# Mutating a minibinder against a DUF2795 protein

The binder covers a mostly helical surface of a DUF2795 domain-containing protein from Actinomycetes, where nonpolar side chains lie among aspartates and arginines. All structures and binding effects here are computed, not measured, and may be mistaken.

Target sequence: MAGTLTRDHLKDCLTDVDFPASKDDLLDAAIRKGDPTAVQALRAIPETDYSNLADVFGAVEFGGDDKPR

Starting binder, 89 residues: NPPLPPLPPPRPGAISRMLDIFEEFYNENREEARGLTADEFLDRNPDAYVAFARRKAKTPDLILLLLDKKGRIAPYGRQSMRVLMAMVQ

Backbone model:
């Protein structure tokens, strides 16, 4: 599991987030849920607003581990 | 009595900066933190955390994330350290 977060895990973590959401909003949700894997992945995403969960998934996938394309 | 207080809207990037501060504190004290829960680590020397937080948090919104009104470890700060230490331990 080489540090890879699952989509279901992150979806569960962010279930209470209202979009559009900033990076800080996503981090806050993960911190409040006590979710270290989600916080680690979310720290790496761009400092911007996200329109929906799918946009977050795209950003996390690119920055979440060193898995090849 | 909620476990975590509501946050005022901080400046953009404040939570990212807070996590950087916590990571720095953990890394400066890694040997002392080894094998401890976050609560054990923080409770061993809470004054060290408070002093570090005051030195590094340059804005009131960062201070309020890290410390409560009485200058003690804020519940949000304790939760953030729990999350950080679980990532590295």
């Amino acid at each position: 599991m080489a540090g890879t977060l699952t989509r279901d895990h992150l979806k569960d973590c962010l279930t209470d987030v209202d979009f559009p959401a900033s990076k800080d909003d996503l981090l806050d949700a993960a911190i409040r849920k006590g979710d270290p894997t989600a916080v680690q992945a979310l720290r790496a995403i761009p400092e911007t607003d996200y329109s929906n969960l799918a946009d977050v998934f795209g950003a996390v996938e690119f920055g979440g581990d060193d898995k090849p394309r | 009595n909620p476990p975590l207080p509501p946050l005022p809207p901080p400046r953009p990037g404040a939570i990212s900066r807070m996590l950087d501060i916590f990571e720095e504190f953990y890394n400066e004290n890694r040997e002392e933190a080894r094998g401890l829960t976050a609560d054990e680590f923080l409770d061993r020397n809470p004054d060290a955390y408070v002093a570090f937080a005051r030195r590094k948090a340059k804005t009131p919104d960062l201070i309020l994330l890290l410390l409560d009104k009485k200058g003690r470890i804020a519940p949000y700060g304790r939760q953030s350290m729990r999350v950080l230490m679980a990532m590295v331990q």

At the start, the binder's N-terminal loop runs past target R32 and D24. Its helix 1 meets target D24, L27, D28, I31 and R43, while its helix 5 covers the stretch from target D28 to Q40. Each step mutates the best design so far and is compared with it. Mutations always refer to binder residues.

## Step 1: P6Q + R11K

Both positions lie in the N-terminal loop, where P6 grazes target R32 and R11 grazes target D24. Predicted affinity is about the same, so the starting design stays. The new side chains are just as peripheral, which probably explains the tolerance.

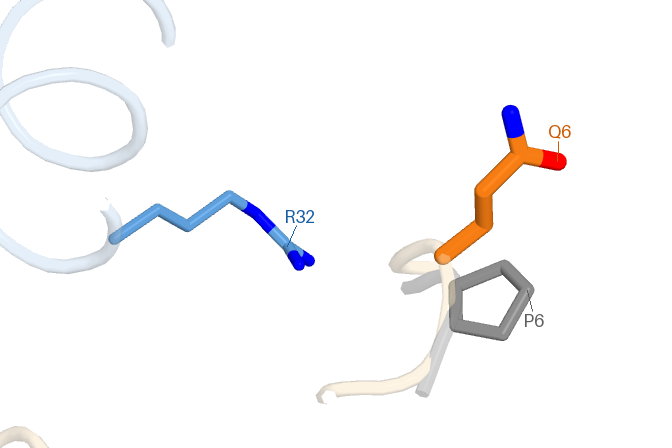
P6Q beside target R32, with the old side chain in gray, the new one in orange and the target in blue. Dashes in these pictures mark polar contacts in a single prediction; a bond that most other predictions lack is treated as absent in the text.

## Step 2: L7F + I15M

Loop residue L7 brushes target D28 and R32. In helix 1, I15 rests against target D24, L27 and D28, and its backbone hydrogen-bonds to D24. The variant scores level with the start and is not kept. M15 reproduces the isoleucine's contacts, as suits another nonpolar side chain, and F7 only skims target R32. Binder A14 loses its backbone bond to target D24 at no evident net cost.

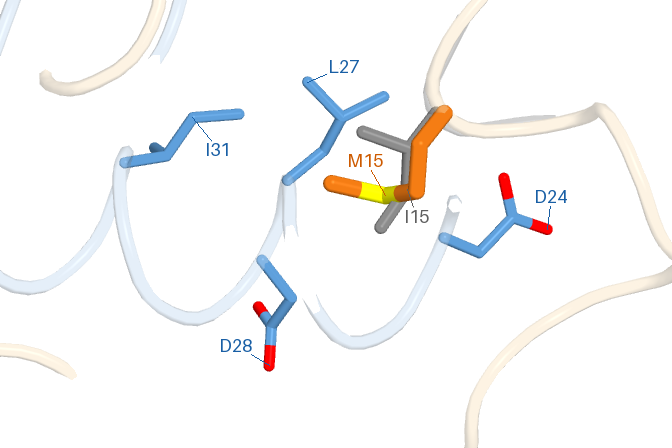
I15M with target D24, L27, D28 and I31.

## Step 3: I15K + D20W

In helix 1, I15 covers target L27 and the nearby aspartates, and D20 forms a salt bridge with target R43. The modelled interaction gets weaker, and the pair is dropped. K15 touches only target D24, and W20 finds no lasting partner. Backbone bonds from binder P5, G13 and A14 disappear, although binder Q79 gains a hydrogen bond to the backbone of target R32. Lost nonpolar cover, the lost bridge or both could be responsible.

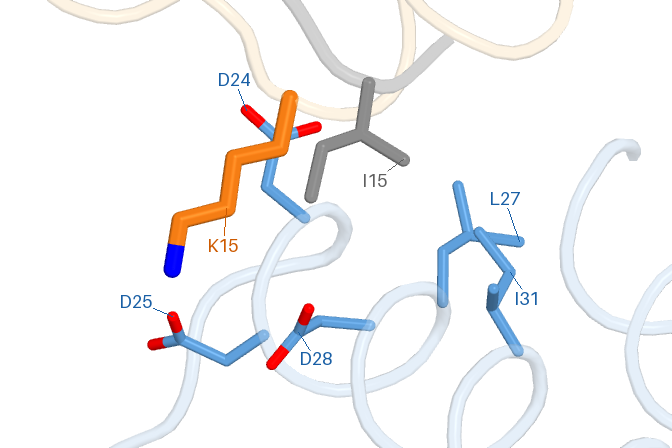
I15K with target D24, D25, L27, D28 and I31.

## Step 4: P6R + S80A

P6 in the loop lightly touches target R32, as S80 in helix 5 does target I31. The pair is predicted to be harmless but no help, leaving the start in place. R6 makes no stable contact and A80 remains at the edge of target I31, suggesting that the serine hydroxyl contributes little.

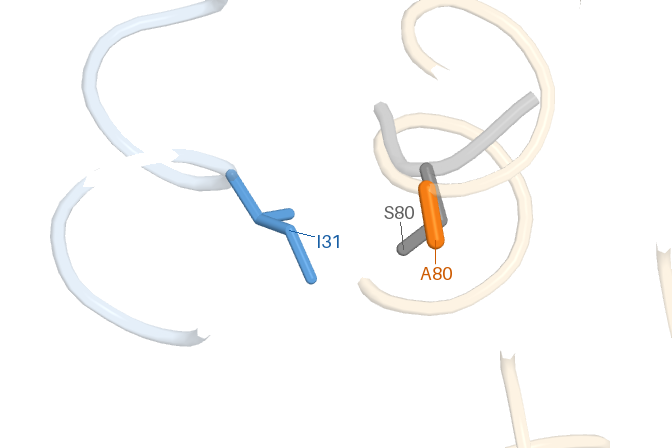
S80A next to target I31.

## Step 5: N1S + E32L

Neither N1, at the binder's tip, nor E32, in its helix 1, has a lasting contact with the target. By the model, this variant is more likely to bind, and both mutations are carried forward. S1 and L32 do not engage the target either, so the contacts do not explain the gain.

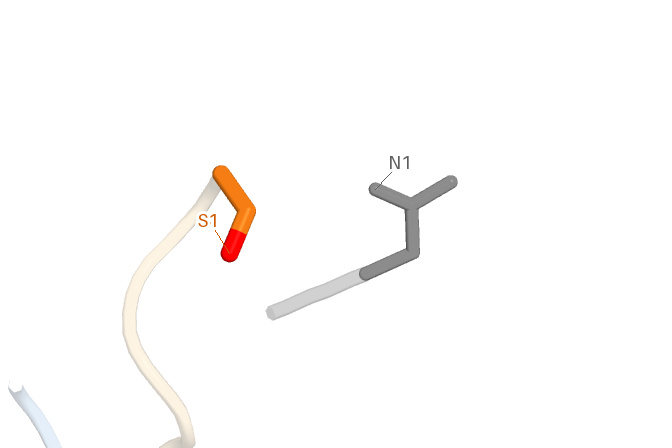
N1S, with the old binder laid onto the new pose and no target residue near enough to draw.

## Step 6: R11S + P46A

Loop residue R11 skims target D24, while P46 in helix 3 is off the interface. The modelled interaction is essentially unchanged, and neither mutation is kept. S11 still skims D24 and A46 makes no contact. The positive charge at binder position 11 appears dispensable.

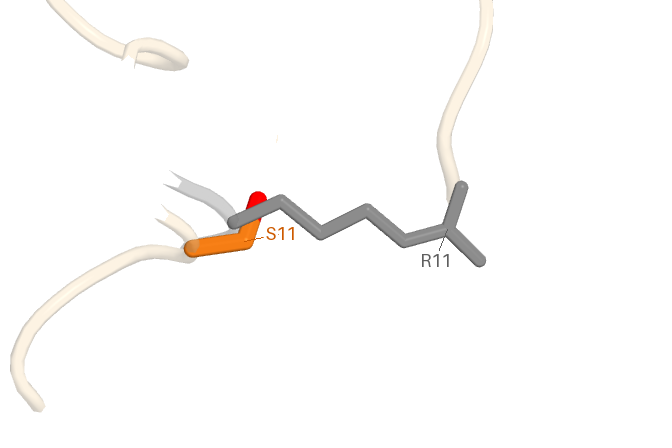
R11S, with no target residue close enough to show.

## Step 7: L7E + Q89A

L7 brushes target D28 and R32, and the binder's last residue, Q89, grazes target M1. This variant scores below the best design so far and is set aside. Neither new residue holds a contact, and binder P5 loses its backbone bond to target R32. Repulsion between E7 and target D28 may disturb the loop, though Q89A could also contribute.

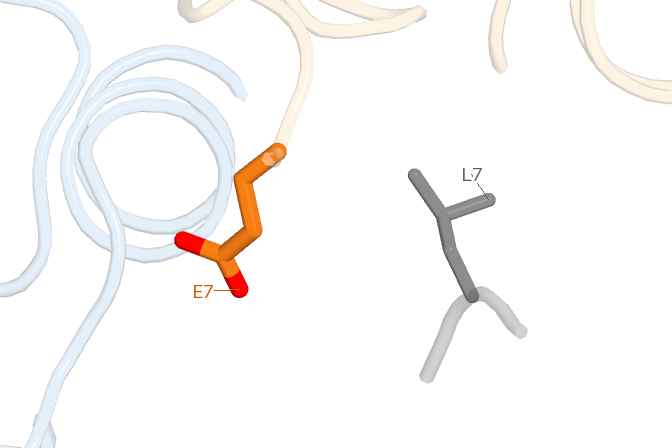
L7E, with the old binder laid onto the new pose and no target residue in drawing range.

## Step 8: P10L + L19I

P10 in the loop has a marginal contact with target D24, while L19 in helix 1 lies against target L27, I31 and R43. Predicted affinity is higher, making this the best design so far. L10 has no regular partner, and I19 keeps L27 and R43 but gives up I31. Binder V83 now reaches target I31, and binder L7 settles against target D28. The benefit may come from this repacking, but cannot be assigned to either mutation alone.

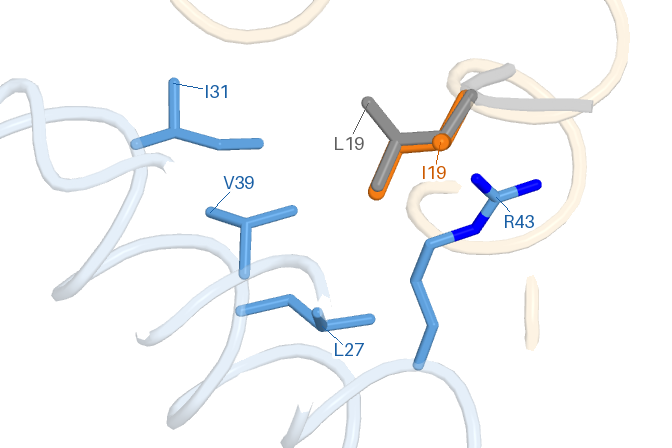
L19I among target L27, I31, V39 and R43.

## Step 9: F22H + M87W

F22 in helix 1 has no persistent target contact, whereas M87 in helix 5 sits against target P36, V39 and Q40. The modelled interaction gets stronger, and both mutations are kept. H22 stays off the interface. W87 retains P36 and Q40 and trades V39 for target T37, while binder S16 loses a backbone bond to target D24. The broad indole ring plausibly suits the surface around the proline, although an indirect effect of H22 remains possible.

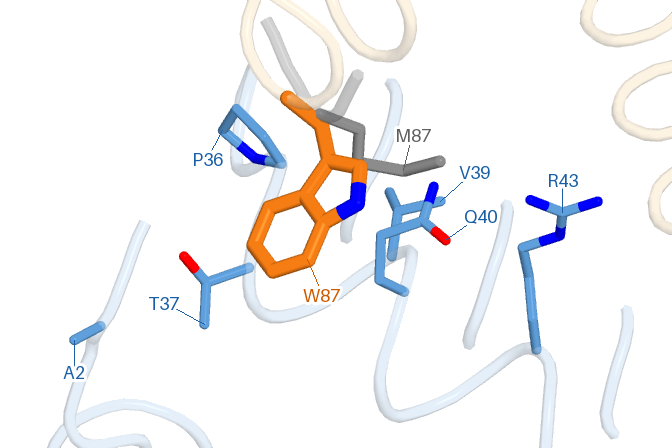
M87W with target A2, P36, T37, V39, Q40 and R43.

## Step 10: G13K + Q79L

The backbone of G13, just before helix 1, hydrogen-bonds to target D24 and E47. Q79 in helix 5 leans on target I31 and hydrogen-bonds to its backbone. Predicted affinity is far lower, and the pair is discarded. The binder shifts, neither new residue holds the target, and binder L4 and P5 let go of target R32. Glycine may permit a turn that lysine disfavors, and leucine cannot make glutamine's side-chain hydrogen bond. Either could move the pose.

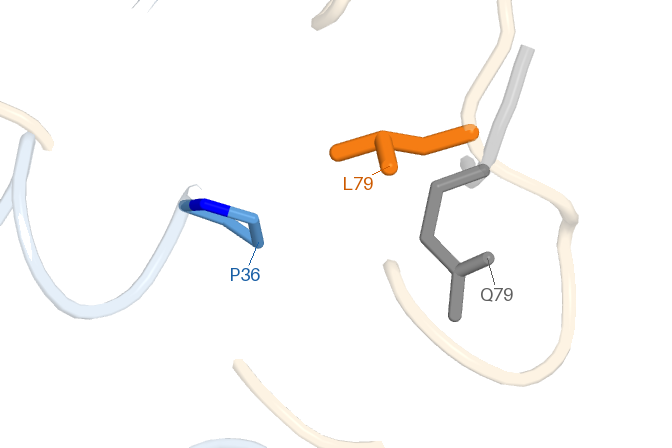
Q79L and target P36, with the old binder laid onto the new pose.

## Step 11: I15Y + I19N

These helix 1 isoleucines share target L27, with I15 also meeting target D24 and D28, and I19 target R43. The mutations are predicted to be harmful together and are not kept. Y15 preserves the old contacts and adds a hydrogen bond to D28, but N19 loses L27. Binder L7 leaves target D28, and binder S16 replaces G13 in bonding to target E47. New polar contacts seem not to make up for lost nonpolar packing.

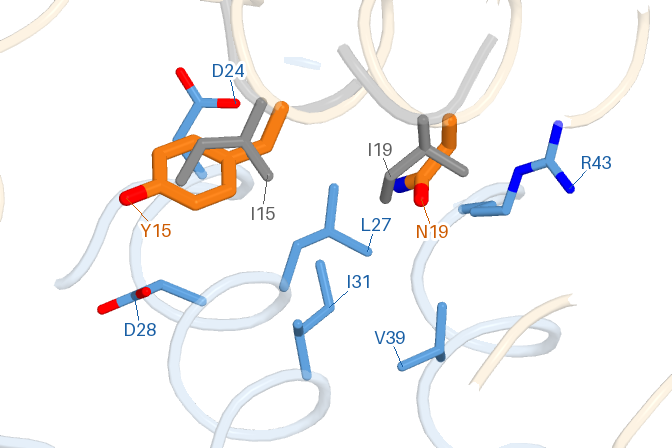
I15Y + I19N with target D24, L27, D28, I31, V39 and R43.

## Step 12: E23W + L84G

E23 in helix 1 forms a salt bridge with target R43, and L84 in helix 5 only grazes target Q40. The model finds this variant far less likely to bind, so it is dropped. It cannot be placed reliably on the target, leaving its contacts unknown. Tryptophan removes a charge facing R43, and glycine may destabilize helix 5.

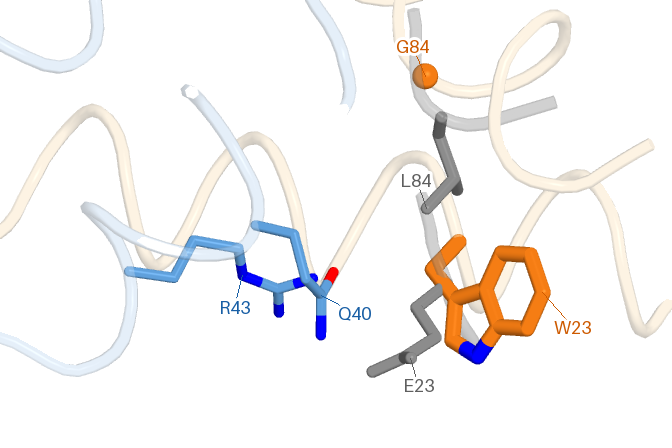
E23W + L84G with target Q40 and R43.

## Step 13: R11E + L84T

Both residues are on the fringe of the interface, R11 by target D24 and L84 by target Q40. The variant scores far below the best design so far, which stays. No dependable pose emerges. E11 might repel the acidic D24, while threonine, smaller than leucine and less suited to helices, might weaken the binder's own fold.

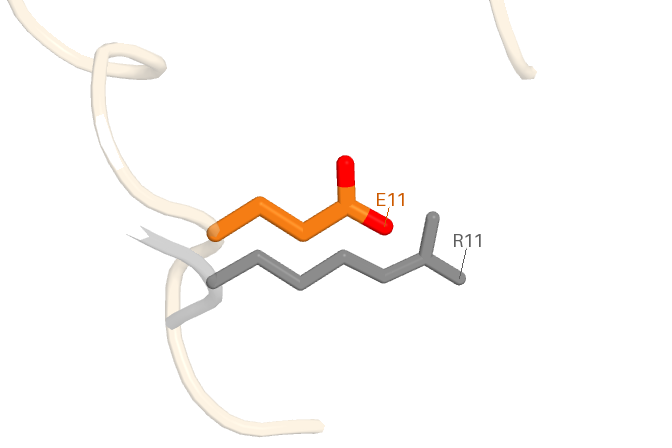
R11E, with no target residue near enough to appear.

## Step 14: P12R + L84T

Loop residue P12 brushes target D24 and E47, and L84 skims target Q40. The modelled interaction gets much weaker, and the pair is rejected. In a shifted pose, R12 forms a salt bridge with target D49, and binder I19, E23 and L66 pick up target V39, Q40 and I31 respectively. Binder L4 and P5, however, lose target R32. L84T is shared with the previous step and is therefore suspect, though not isolated.

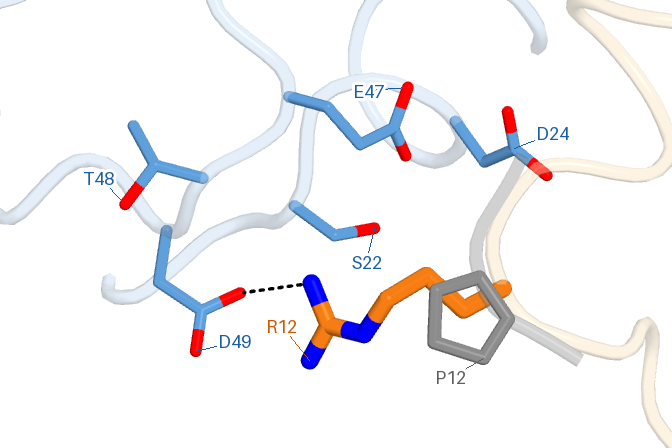
P12R with target S22, D24, E47, T48 and D49.

## Step 15: E23F + L84G

E23 pairs with the charge of target R43, while L84 lies at the edge of target Q40. These mutations are predicted to be very harmful together and are left behind. F23 rests against R43 but cannot form a salt bridge, and G84 has no contact. Binder W87 loses target P36 and T37, consistent with glycine loosening the end of helix 5, although the missing bridge may matter too.

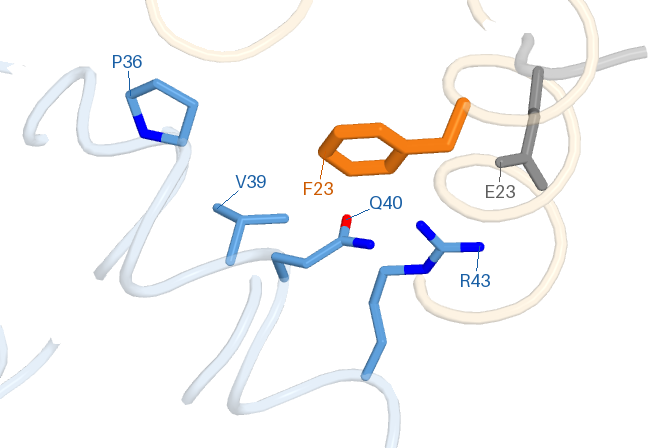
E23F with target P36, V39, Q40 and R43.

## Step 16: E23P + Y76N

E23 bridges to target R43. Y76 in helix 5 lies against target D28 and I31 and hydrogen-bonds to D28. Predicted affinity falls sharply, and the best design so far stands. The model gives no trustworthy pose. Proline removes the charge and probably distorts helix 1, while asparagine is likely too short to replace the tyrosine ring.

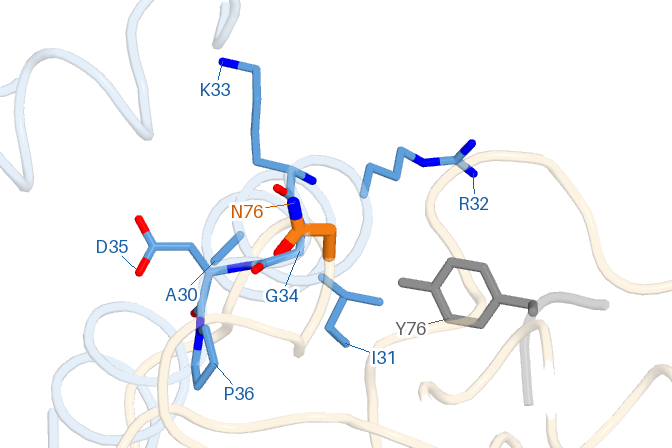
Y76N, with the variant laid onto the earlier design's pose beside target residues A30 through P36.

## Step 17: I19L + L84F

I19 touches target L27 and R43, and L84 grazes target Q40. The variant scores about the same as the best design so far and is not adopted. L19 keeps the isoleucine's contacts and adds target V39, while F84 lightly touches target Q40 and R43. Unlike glycine or threonine, phenylalanine preserves nonpolar bulk at position 84, which may be what the binder needs there.

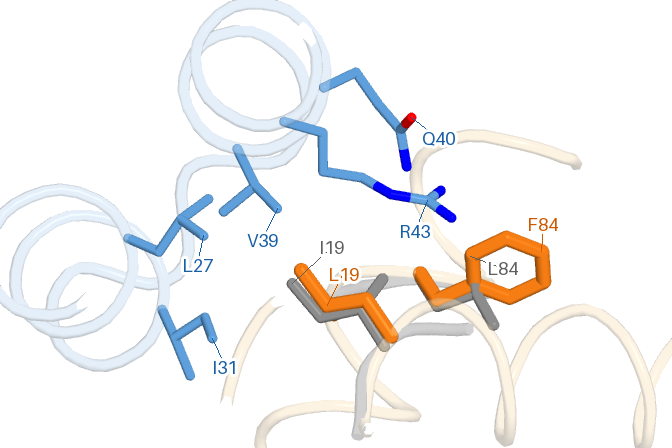
I19L + L84F with target L27, I31, V39, Q40 and R43.

## The best design and what the target favors

The best design overall carries N1S + E32L + P10L + L19I + F22H + M87W, from steps 5, 8 and 9. Its predicted affinity is far higher than the start's, and its interface is modelled with confidence.

Final binder: SPPLPPLPPLRPGAISRMIDIHEEFYNENRELARGLTADEFLDRNPDAYVAFARRKAKTPDLILLLLDKKGRIAPYGRQSMRVLMAWVQ

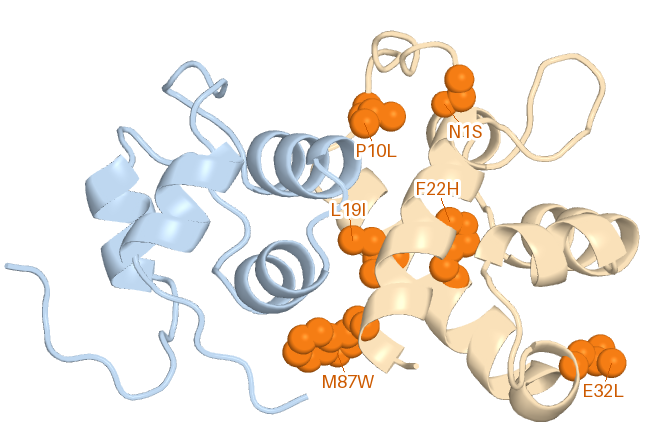
The final complex, with the target in pale blue, the binder in pale orange and side chains that differ from the start as orange spheres.

The predictions favor nonpolar cover over the target's L27, I31, P36 and V39. In binder helix 1, that means isoleucine or methionine at 15 and isoleucine or leucine at 19. In binder helix 5, Y76, Q79, S80 and V83 gather around target I31, and V83, A86 and the large aromatic W87 cover target P36.

Around this patch, the favored designs keep their polar anchors. Acidic binder residues at 20 and 23 face target R43, binder Y76 hydrogen-bonds to target D28, and binder Q79 to the backbone of target I31. The binder's backbone holds target R32 through positions 4 and 5, and target D24 through G13, A14 and I15.

Because the mutations come in pairs, warnings about single positions are inferences. The predictions argue against lysine at binder positions 13 or 15, asparagine at 19, acidic loop residues near the target's aspartates, and replacing the polar anchors. They also favor a bulky nonpolar residue at binder position 84 over glycine or threonine, even though that position hardly meets the target.